Biochemist: The target is a VOC family protein from a Clostridiales bacterium, possibly just one domain of it.

Its sequence is: MLKGLHHIAILASDRAETLAFYEALGFVVTENHVRAERKDEIIFMEQAGVVLELFISAGNPPRVSFPEAYGLRHVAFRVEDASAAREVLIRKGYAPQELRHDTFTGDAMFFVMDPDGLPIEIHE

The starting minibinder, 75 residues long, is: MEEIIREVERNGEFDFTIKVPKEDVKDVKEEYYEVAEEVAKKNPKDLVSQVFRVTDSEDEDTVYLRITIRLLELR

A model of the two together, with the target as the first chain:
């Protein structure tokens, strides 16, 4: 029935910060769709068969981080070398969490928050 | 920039391909964000759709960047 992930839709408040963050993870912009009067922009970014659909809107309430709300908790992306990816993010001025090892597999992983506080997991 | 904006408004579409250094692709896209924004400001009730397609060139350090800009009337 399902054939795979088509895209992930993410609501974001700041255009420049959001694009810079996902570009730092290796995503590139493939489309942008603008309606000036509605203050509405949708930006598609892609990497390695993953499609992000970013809804840029300044008027939404901030993400609830504590206590956690039901729903999508975080997004995880695969990487060849988590330690190297973490170092890249630090050099670009981001604040990834400490490198950890997956309790079930032992593979290296870490979290970094997107500009609106969405937890992004980078996992070998 | 002004010529592209006029062509989009006149024809509803602008579609072209340029050969650029790989390191310049991001900066060129950023220039076209400004084009799309200006078209949207001049046509605030319409949808401005912009699509970027990158394909390999014959040179290892360059790519072909296709840029399609459309002005769409919302129903």
């Amino acid at each position: 029935m399902l054939k795979g992930l088509h895209h992930i839709a993410i609501l974001a408040s700041d255009r420049a910060e959001t694009l810079a963050f996902y570009e730092a993870l290796g995503f590139v912009v493939t489309e942008n769709h603008v309606r000036a009067e509605r203050k509405d922009e949708i930006i598609f970014m892609e990497q390695a068969g993953v499609v992000l659909e970013l809804f840029i809107s300044a008027g939404n309430p901030p993400r609830v981080s504590f206590p956690e709300a039901y729903g999508l908790r975080h997004v995880a992306f695969r990487v060849e070398d988590a330690s190297a990816a973490r170092e890249v993010l630090i050099r670009k001025g981001y604040a990834p969490q400490e490198l950890r090892h997956d309790t079930f597999t032992g593979d290296a992983m870490f979290f970094v928050m997107d500009p609106d506080g969405l937890p992004i997991e980078i996992h070998e | 920039m002004e010529e592209i904006i006029r062509e989009v408004e006149r024809n509803g579409e602008f579609d072209f391909t340029i050969k650029v250094p790989k390191e310049d692709v991001k900066d060129v896209k950023e220039e076209y964000y400004e084009v799309a924004e200006e078209v949207a400001k001049k046509n605030p009730k319409d949808l401005v759709s912009q699509v970027f397609r990158v394909t390999d060139s014959e040179d290892e350090d360059t790519v072909y960047l296709r840029i399609t800009i459309r002005l769409l009337e919302l129903r």

Where is the site?

Structural biologist: It centres on the target strand from Val28 to Arg35 and the helices nearby. The binder's second strand pairs with it through backbone hydrogen bonds, and its second helix lies alongside. Nothing here is measured; every structure and effect is predicted.

Biochemist: If we introduce Tyr33Met in that helix, should we expect improvement?

Structural biologist: Yes, improvement is expected. Methionine keeps tyrosine's packing against target Arg15 and Val29 and also reaches Asn32 and Ile43, perhaps because a flexible chain fits better. Although binder Arg53 loses its salt bridge to target Glu31, this becomes the template, the design we build on.

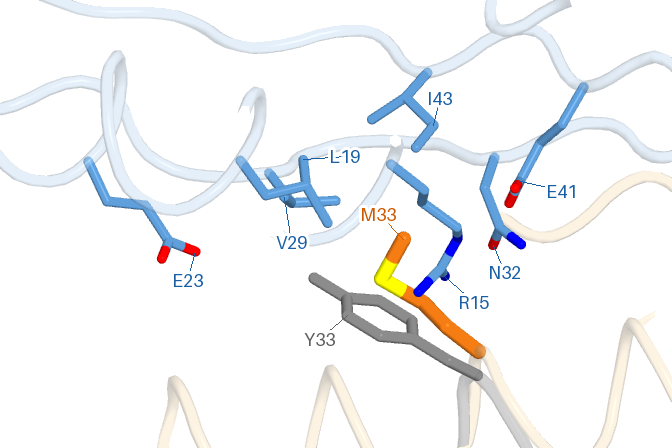
Tyr33Met, with the old side chain gray, the new one orange, and target residues including Arg15, Val29, Asn32 and Ile43 blue. Each close-up shows one of several predicted models, with close polar atoms joined by dashes; some don't hold up in repeat predictions, and the text doesn't count them.

Biochemist: Up, down or flat: binding after Val51Lys and Leu74Asp?

Structural biologist: Up, as predicted, so both join the template. On the strand, Lys51 rests against target Glu31 as valine does. In a loop, Asp74 replaces a now disengaged leucine, touching target Arg35 and forming a salt bridge with Arg38. Both complement nearby charges, so either could be responsible.

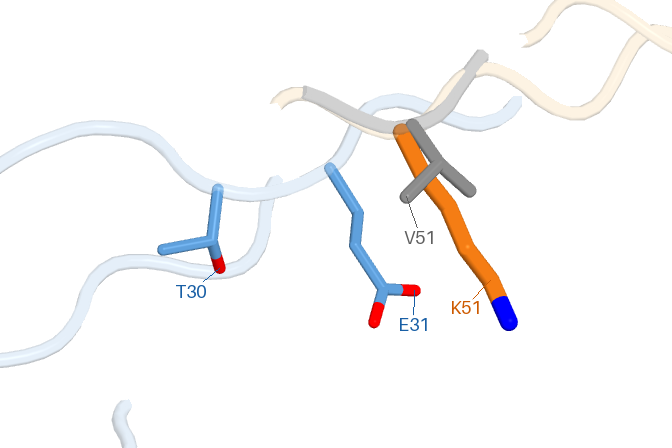
Val51Lys beside target Thr30 and Glu31.

Biochemist: How would Ala40Val with Gln50His alter engagement?

Structural biologist: They greatly weaken predicted engagement. Helix position 40 still meets target Val34, but strand residue His50 loses glutamine's side-chain hydrogen bond to target Asn32. Binder Lys26 also parts from target Glu23, suggesting that the helix shifts.

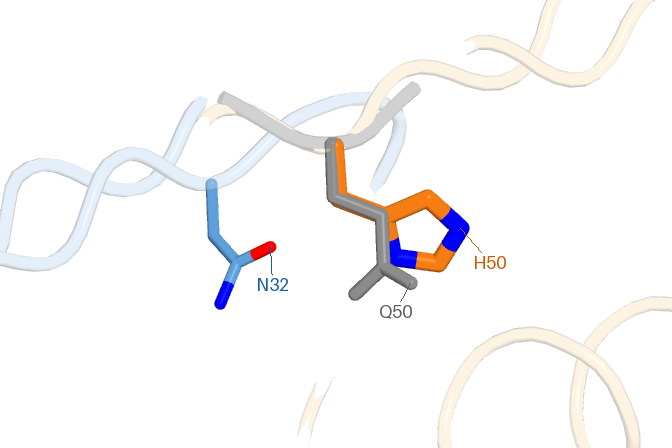
Gln50His beside target Asn32.

Biochemist: Should we expect a gain from Met33Tyr with Val48Tyr?

Structural biologist: No, expect a steep decline. No reliable bound arrangement emerges, so contacts cannot explain it. The pair reverses an earlier gain and adds bulk where the binder's backbone bonds to target Val34.

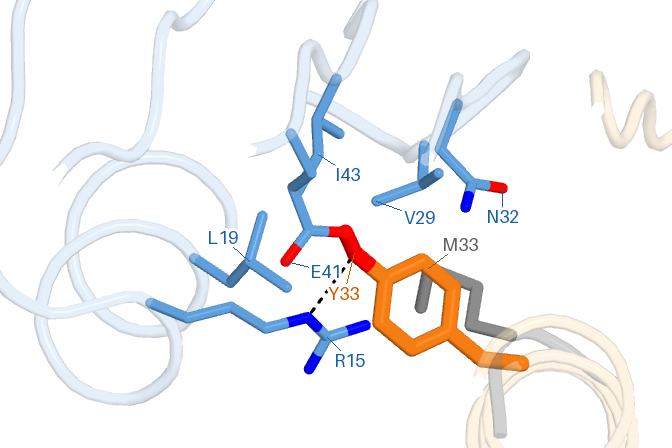
Met33Tyr near target Arg15, Val29 and Asn32.

Biochemist: Up, down or flat after Ser49Lys and Asp74Tyr?

Structural biologist: Predicted binding goes down. Strand residue Lys49 leans on target His33 without serine's hydrogen bond, while Tyr74 trades the salt bridge with target Arg38 for a hydrogen bond. Either loss could matter.

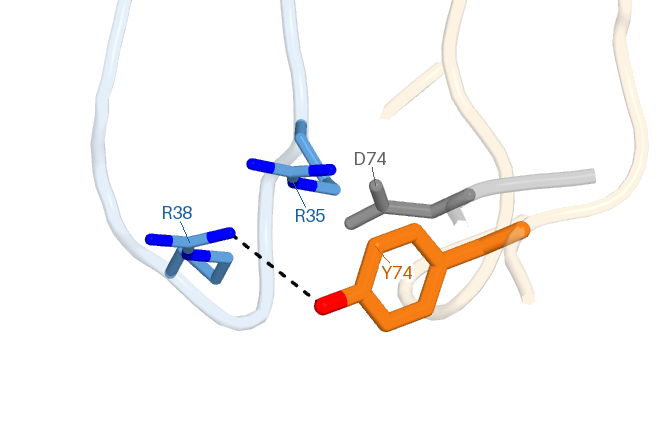
Asp74Tyr beside target Arg35 and Arg38.

Biochemist: How would Ser49His alone affect engagement?

Structural biologist: It weakens modelled engagement. Histidine keeps a hydrogen bond to target His33, packs against it and also bonds to Glu31, so the contacts don't explain the decline.

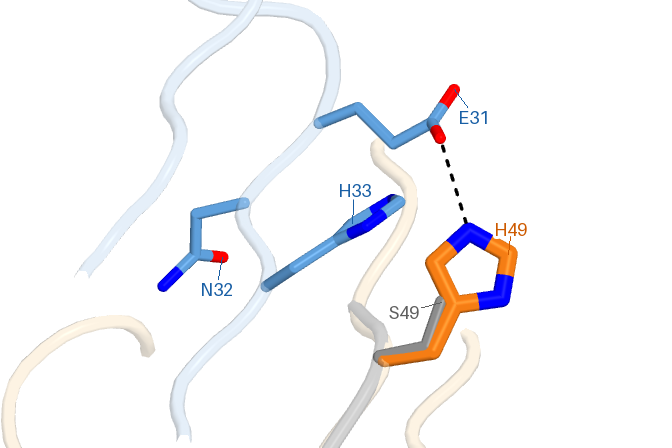
Ser49His beside target Glu31, Asn32 and His33.

Biochemist: If we introduce Ala36Met and Gln50Arg, should the binder improve?

Structural biologist: No, expect a large decline. Met36 covers target Asn32, His33 and Val34, a stretch alanine only grazes, and Arg50 keeps the bonds to Asn32. But binder Lys26 loses target Glu23, and binder Ala40 loses target Val34. The added bulk may lever the helix away.

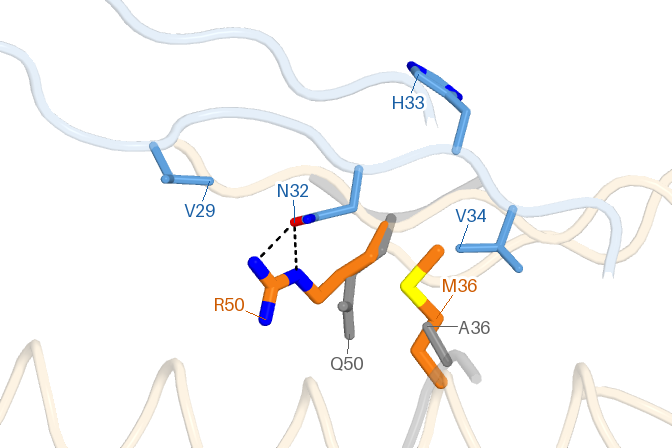
Gln50Arg and Ala36Met near target Val29, Asn32, His33 and Val34.

Biochemist: Up, down or flat for Arg75Ser?

Structural biologist: Flat, by prediction, so the template stays. The terminal arginine only brushes target Arg38 and serine makes no lasting contact, so little seems at stake.

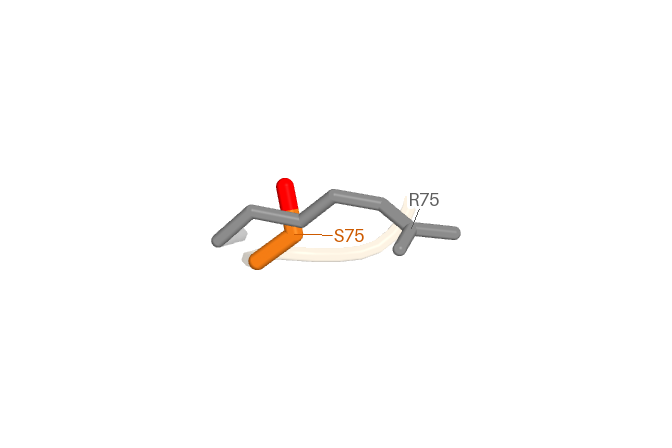
Arg75Ser, with no target residue close enough to draw.

Biochemist: What would Gln50Phe with Phe52Trp do to engagement?

Structural biologist: They are predicted to weaken it sharply. The strands stay paired, but Phe50 cannot make glutamine's side-chain bond to target Asn32. Trp52 bonds to the backbone of target Val29 instead of packing against that residue, while binder Lys29 loses its own bond there. Binder Lys26 again leaves target Glu23.

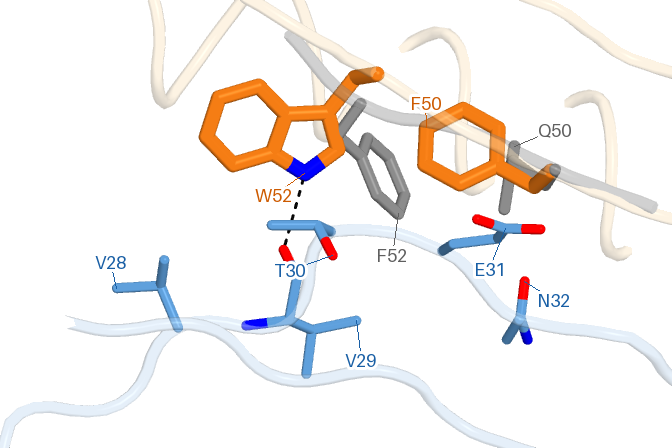
Phe52Trp and Gln50Phe along target Val28 to Asn32.

Biochemist: Should Glu60Pro with Asp74Glu improve things?

Structural biologist: No, expect no meaningful difference. Loop position 60 has no stable target contact either way. Glu74 lets go of target Arg35 and Arg38 without evident cost, which cautions against giving that salt bridge much credit.

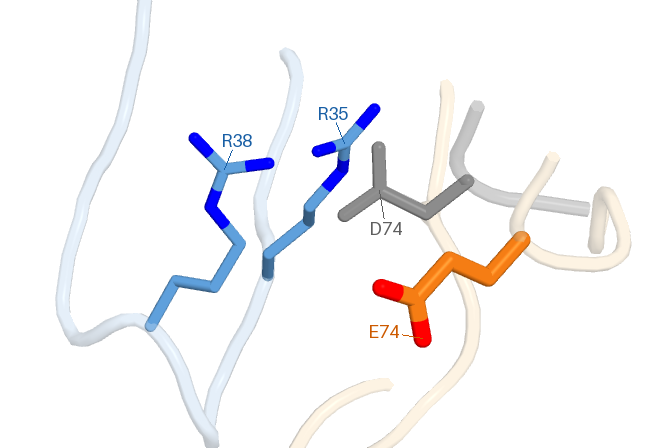
Asp74Glu near target Arg35 and Arg38.

Biochemist: Is binding up, down or flat with Glu37Arg and Leu47Ile?

Structural biologist: Up, in the prediction, and both enter the template. The binder's helix residue Glu37 pairs with target Arg15 but sits near target Glu41. Arginine reverses this, bridging to Glu41 while close to the like-charged Arg15, and adds packing against target Val34. On the strand, Ile47 keeps target Arg35 but gives up His33, against which binder Ser49 now packs. This round cannot separate the two changes.

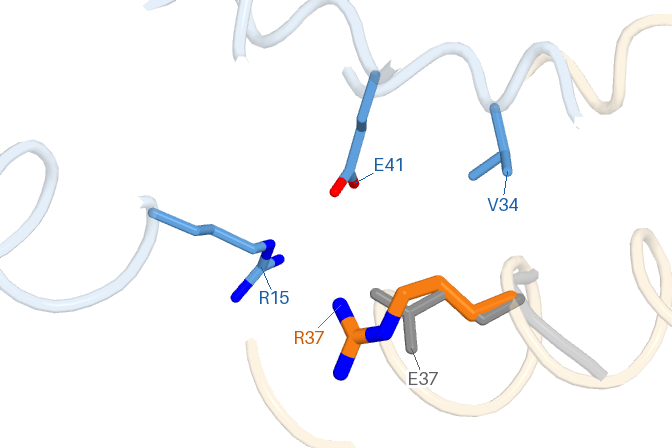
Glu37Arg among target Arg15, Val34 and Glu41.

Biochemist: How would engagement respond to Arg37Leu and Ala40Arg?

Structural biologist: It is expected to weaken greatly. Both positions still touch target Val34, and Arg40 reaches target Ala36, but leucine cannot bridge to target Glu41. Binder Pro44 also loses its backbone bond to target Glu37, and binder Asp74 its bridge to target Arg38, possibly through crowding at position 40.

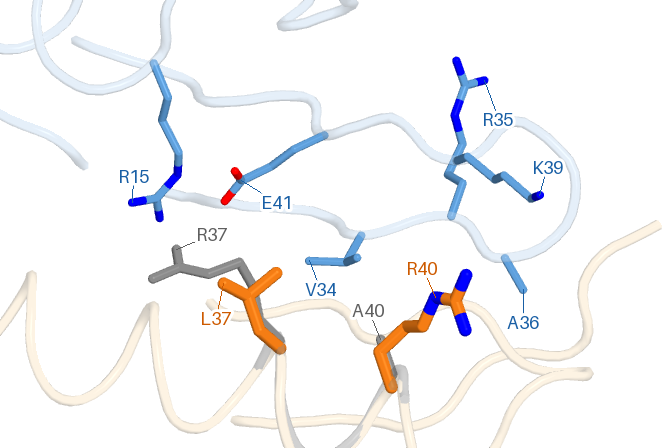
Arg37Leu and Ala40Arg near target Arg15, Val34, Ala36 and Glu41.

Biochemist: Should we expect improvement from Ser49Tyr and Gln50Glu?

Structural biologist: No, expect a decline. Tyr49 lies against target Glu31 and His33 but lacks serine's hydrogen bond, while Glu50 retains the bonds to target Asn32. Binder Lys51 gains a salt bridge to target Glu31, but binder Arg37 loses its bridge to target Glu41.

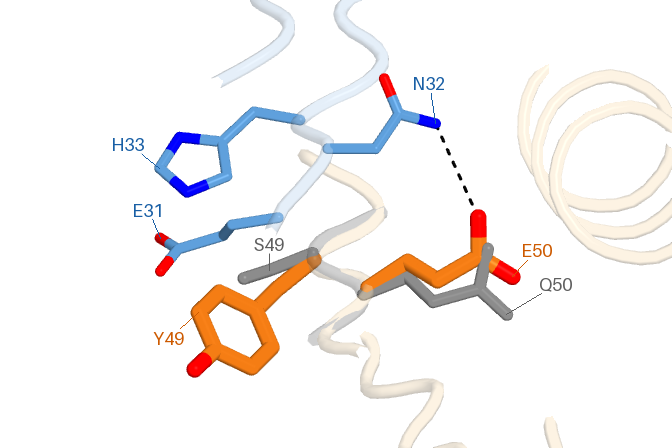
Gln50Glu and Ser49Tyr beside target Glu31, Asn32 and His33.

Biochemist: Up, down or flat after Lys29Phe and Glu30Val in the helix?

Structural biologist: Computed binding goes down. Phe29 still touches target Val29 but cannot donate lysine's hydrogen bond to its backbone, a plausible cost. Position 30 holds no lasting contact either way, and binder Arg37 slips off target Val34.

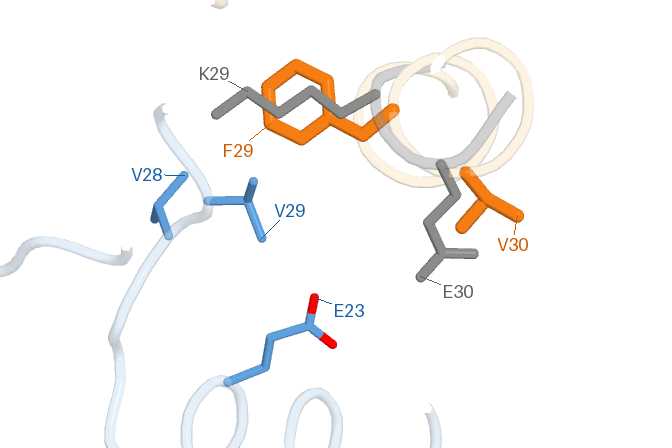
Lys29Phe and Glu30Val near target Glu23, Val28 and Val29.

Biochemist: How would Asp46Asn affect engagement?

Structural biologist: It leaves predicted engagement about the same, and isn't kept. This loop residue skims target Val34, and as asparagine target Ala36 too. Binder Pro44 loses its backbone bond to target Glu37, apparently at little cost.

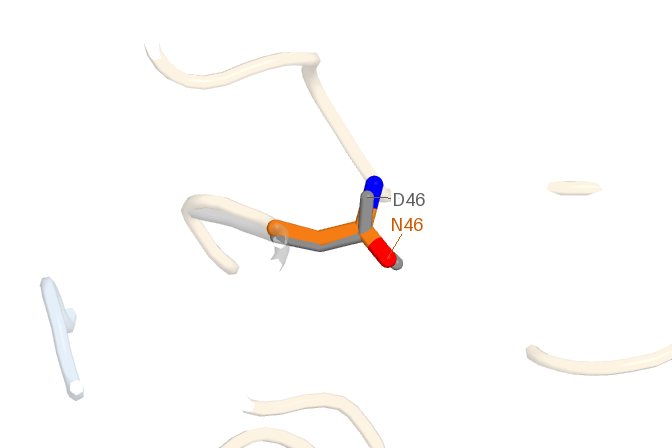
Asp46Asn, with no target residue near enough to show.

Biochemist: If we introduce Lys45His and Val48Asp, should the binder improve?

Structural biologist: No, expect a large decline. Loop residue His45 hydrogen-bonds to target Glu37 where lysine packs, and Asp48 keeps the backbone bond to target Val34. The contacts offer no clear cause, though a charge beside that hydrophobic valine may be costly, and aspartate suits strands poorly.

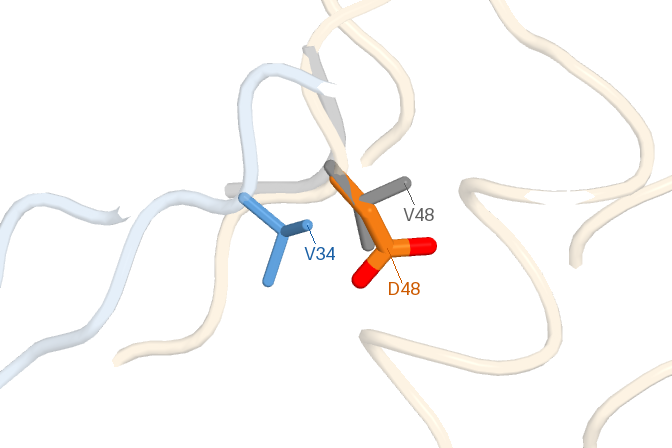
Val48Asp beside target Val34.

Biochemist: Which design comes out best overall?

Structural biologist: The template carrying Tyr33Met, Glu37Arg, Leu47Ile, Val51Lys and Leu74Asp, which is predicted to be far better than the start.

Its sequence is: MEEIIREVERNGEFDFTIKVPKEDVKDVKEEYMEVAREVAKKNPKDIVSQKFRVTDSEDEDTVYLRITIRLLEDR

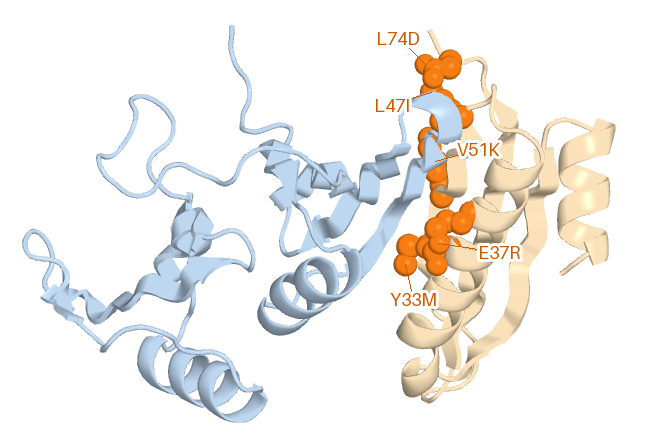
The final complex, with the target pale blue, the binder pale orange and side chains that differ from the start as orange spheres.

Biochemist: So what does this target want from a binder?

Structural biologist: The predictions favor a strand whose Val48, Gln50 and Phe52 pair with the backbone of target Val34, Asn32 and Thr30. They prefer small, polar serine at binder position 49, facing target His33, and glutamine at 50, bonding to target Asn32. Every replacement at 48, 49 or 50 accompanies a decline, though only Ser49His comes alone.

On the binder's helix, they favor flexible, hydrophobic methionine at 33, lysines at 26 and 29 for target Glu23 and the Val29 backbone, and small residues at 36 and 40. The better designs also match charges, with binder Arg37, Lys51 and Asp74 facing target Glu41, Glu31 and Arg38, and set binder Ile47 against target Arg35, though these changes arrive in pairs.

They argue against extra bulk in the middle of the interface, an aromatic or acidic residue at 48, and trading hydrogen bonds for packing. Added contacts alone do not ensure better predicted binding.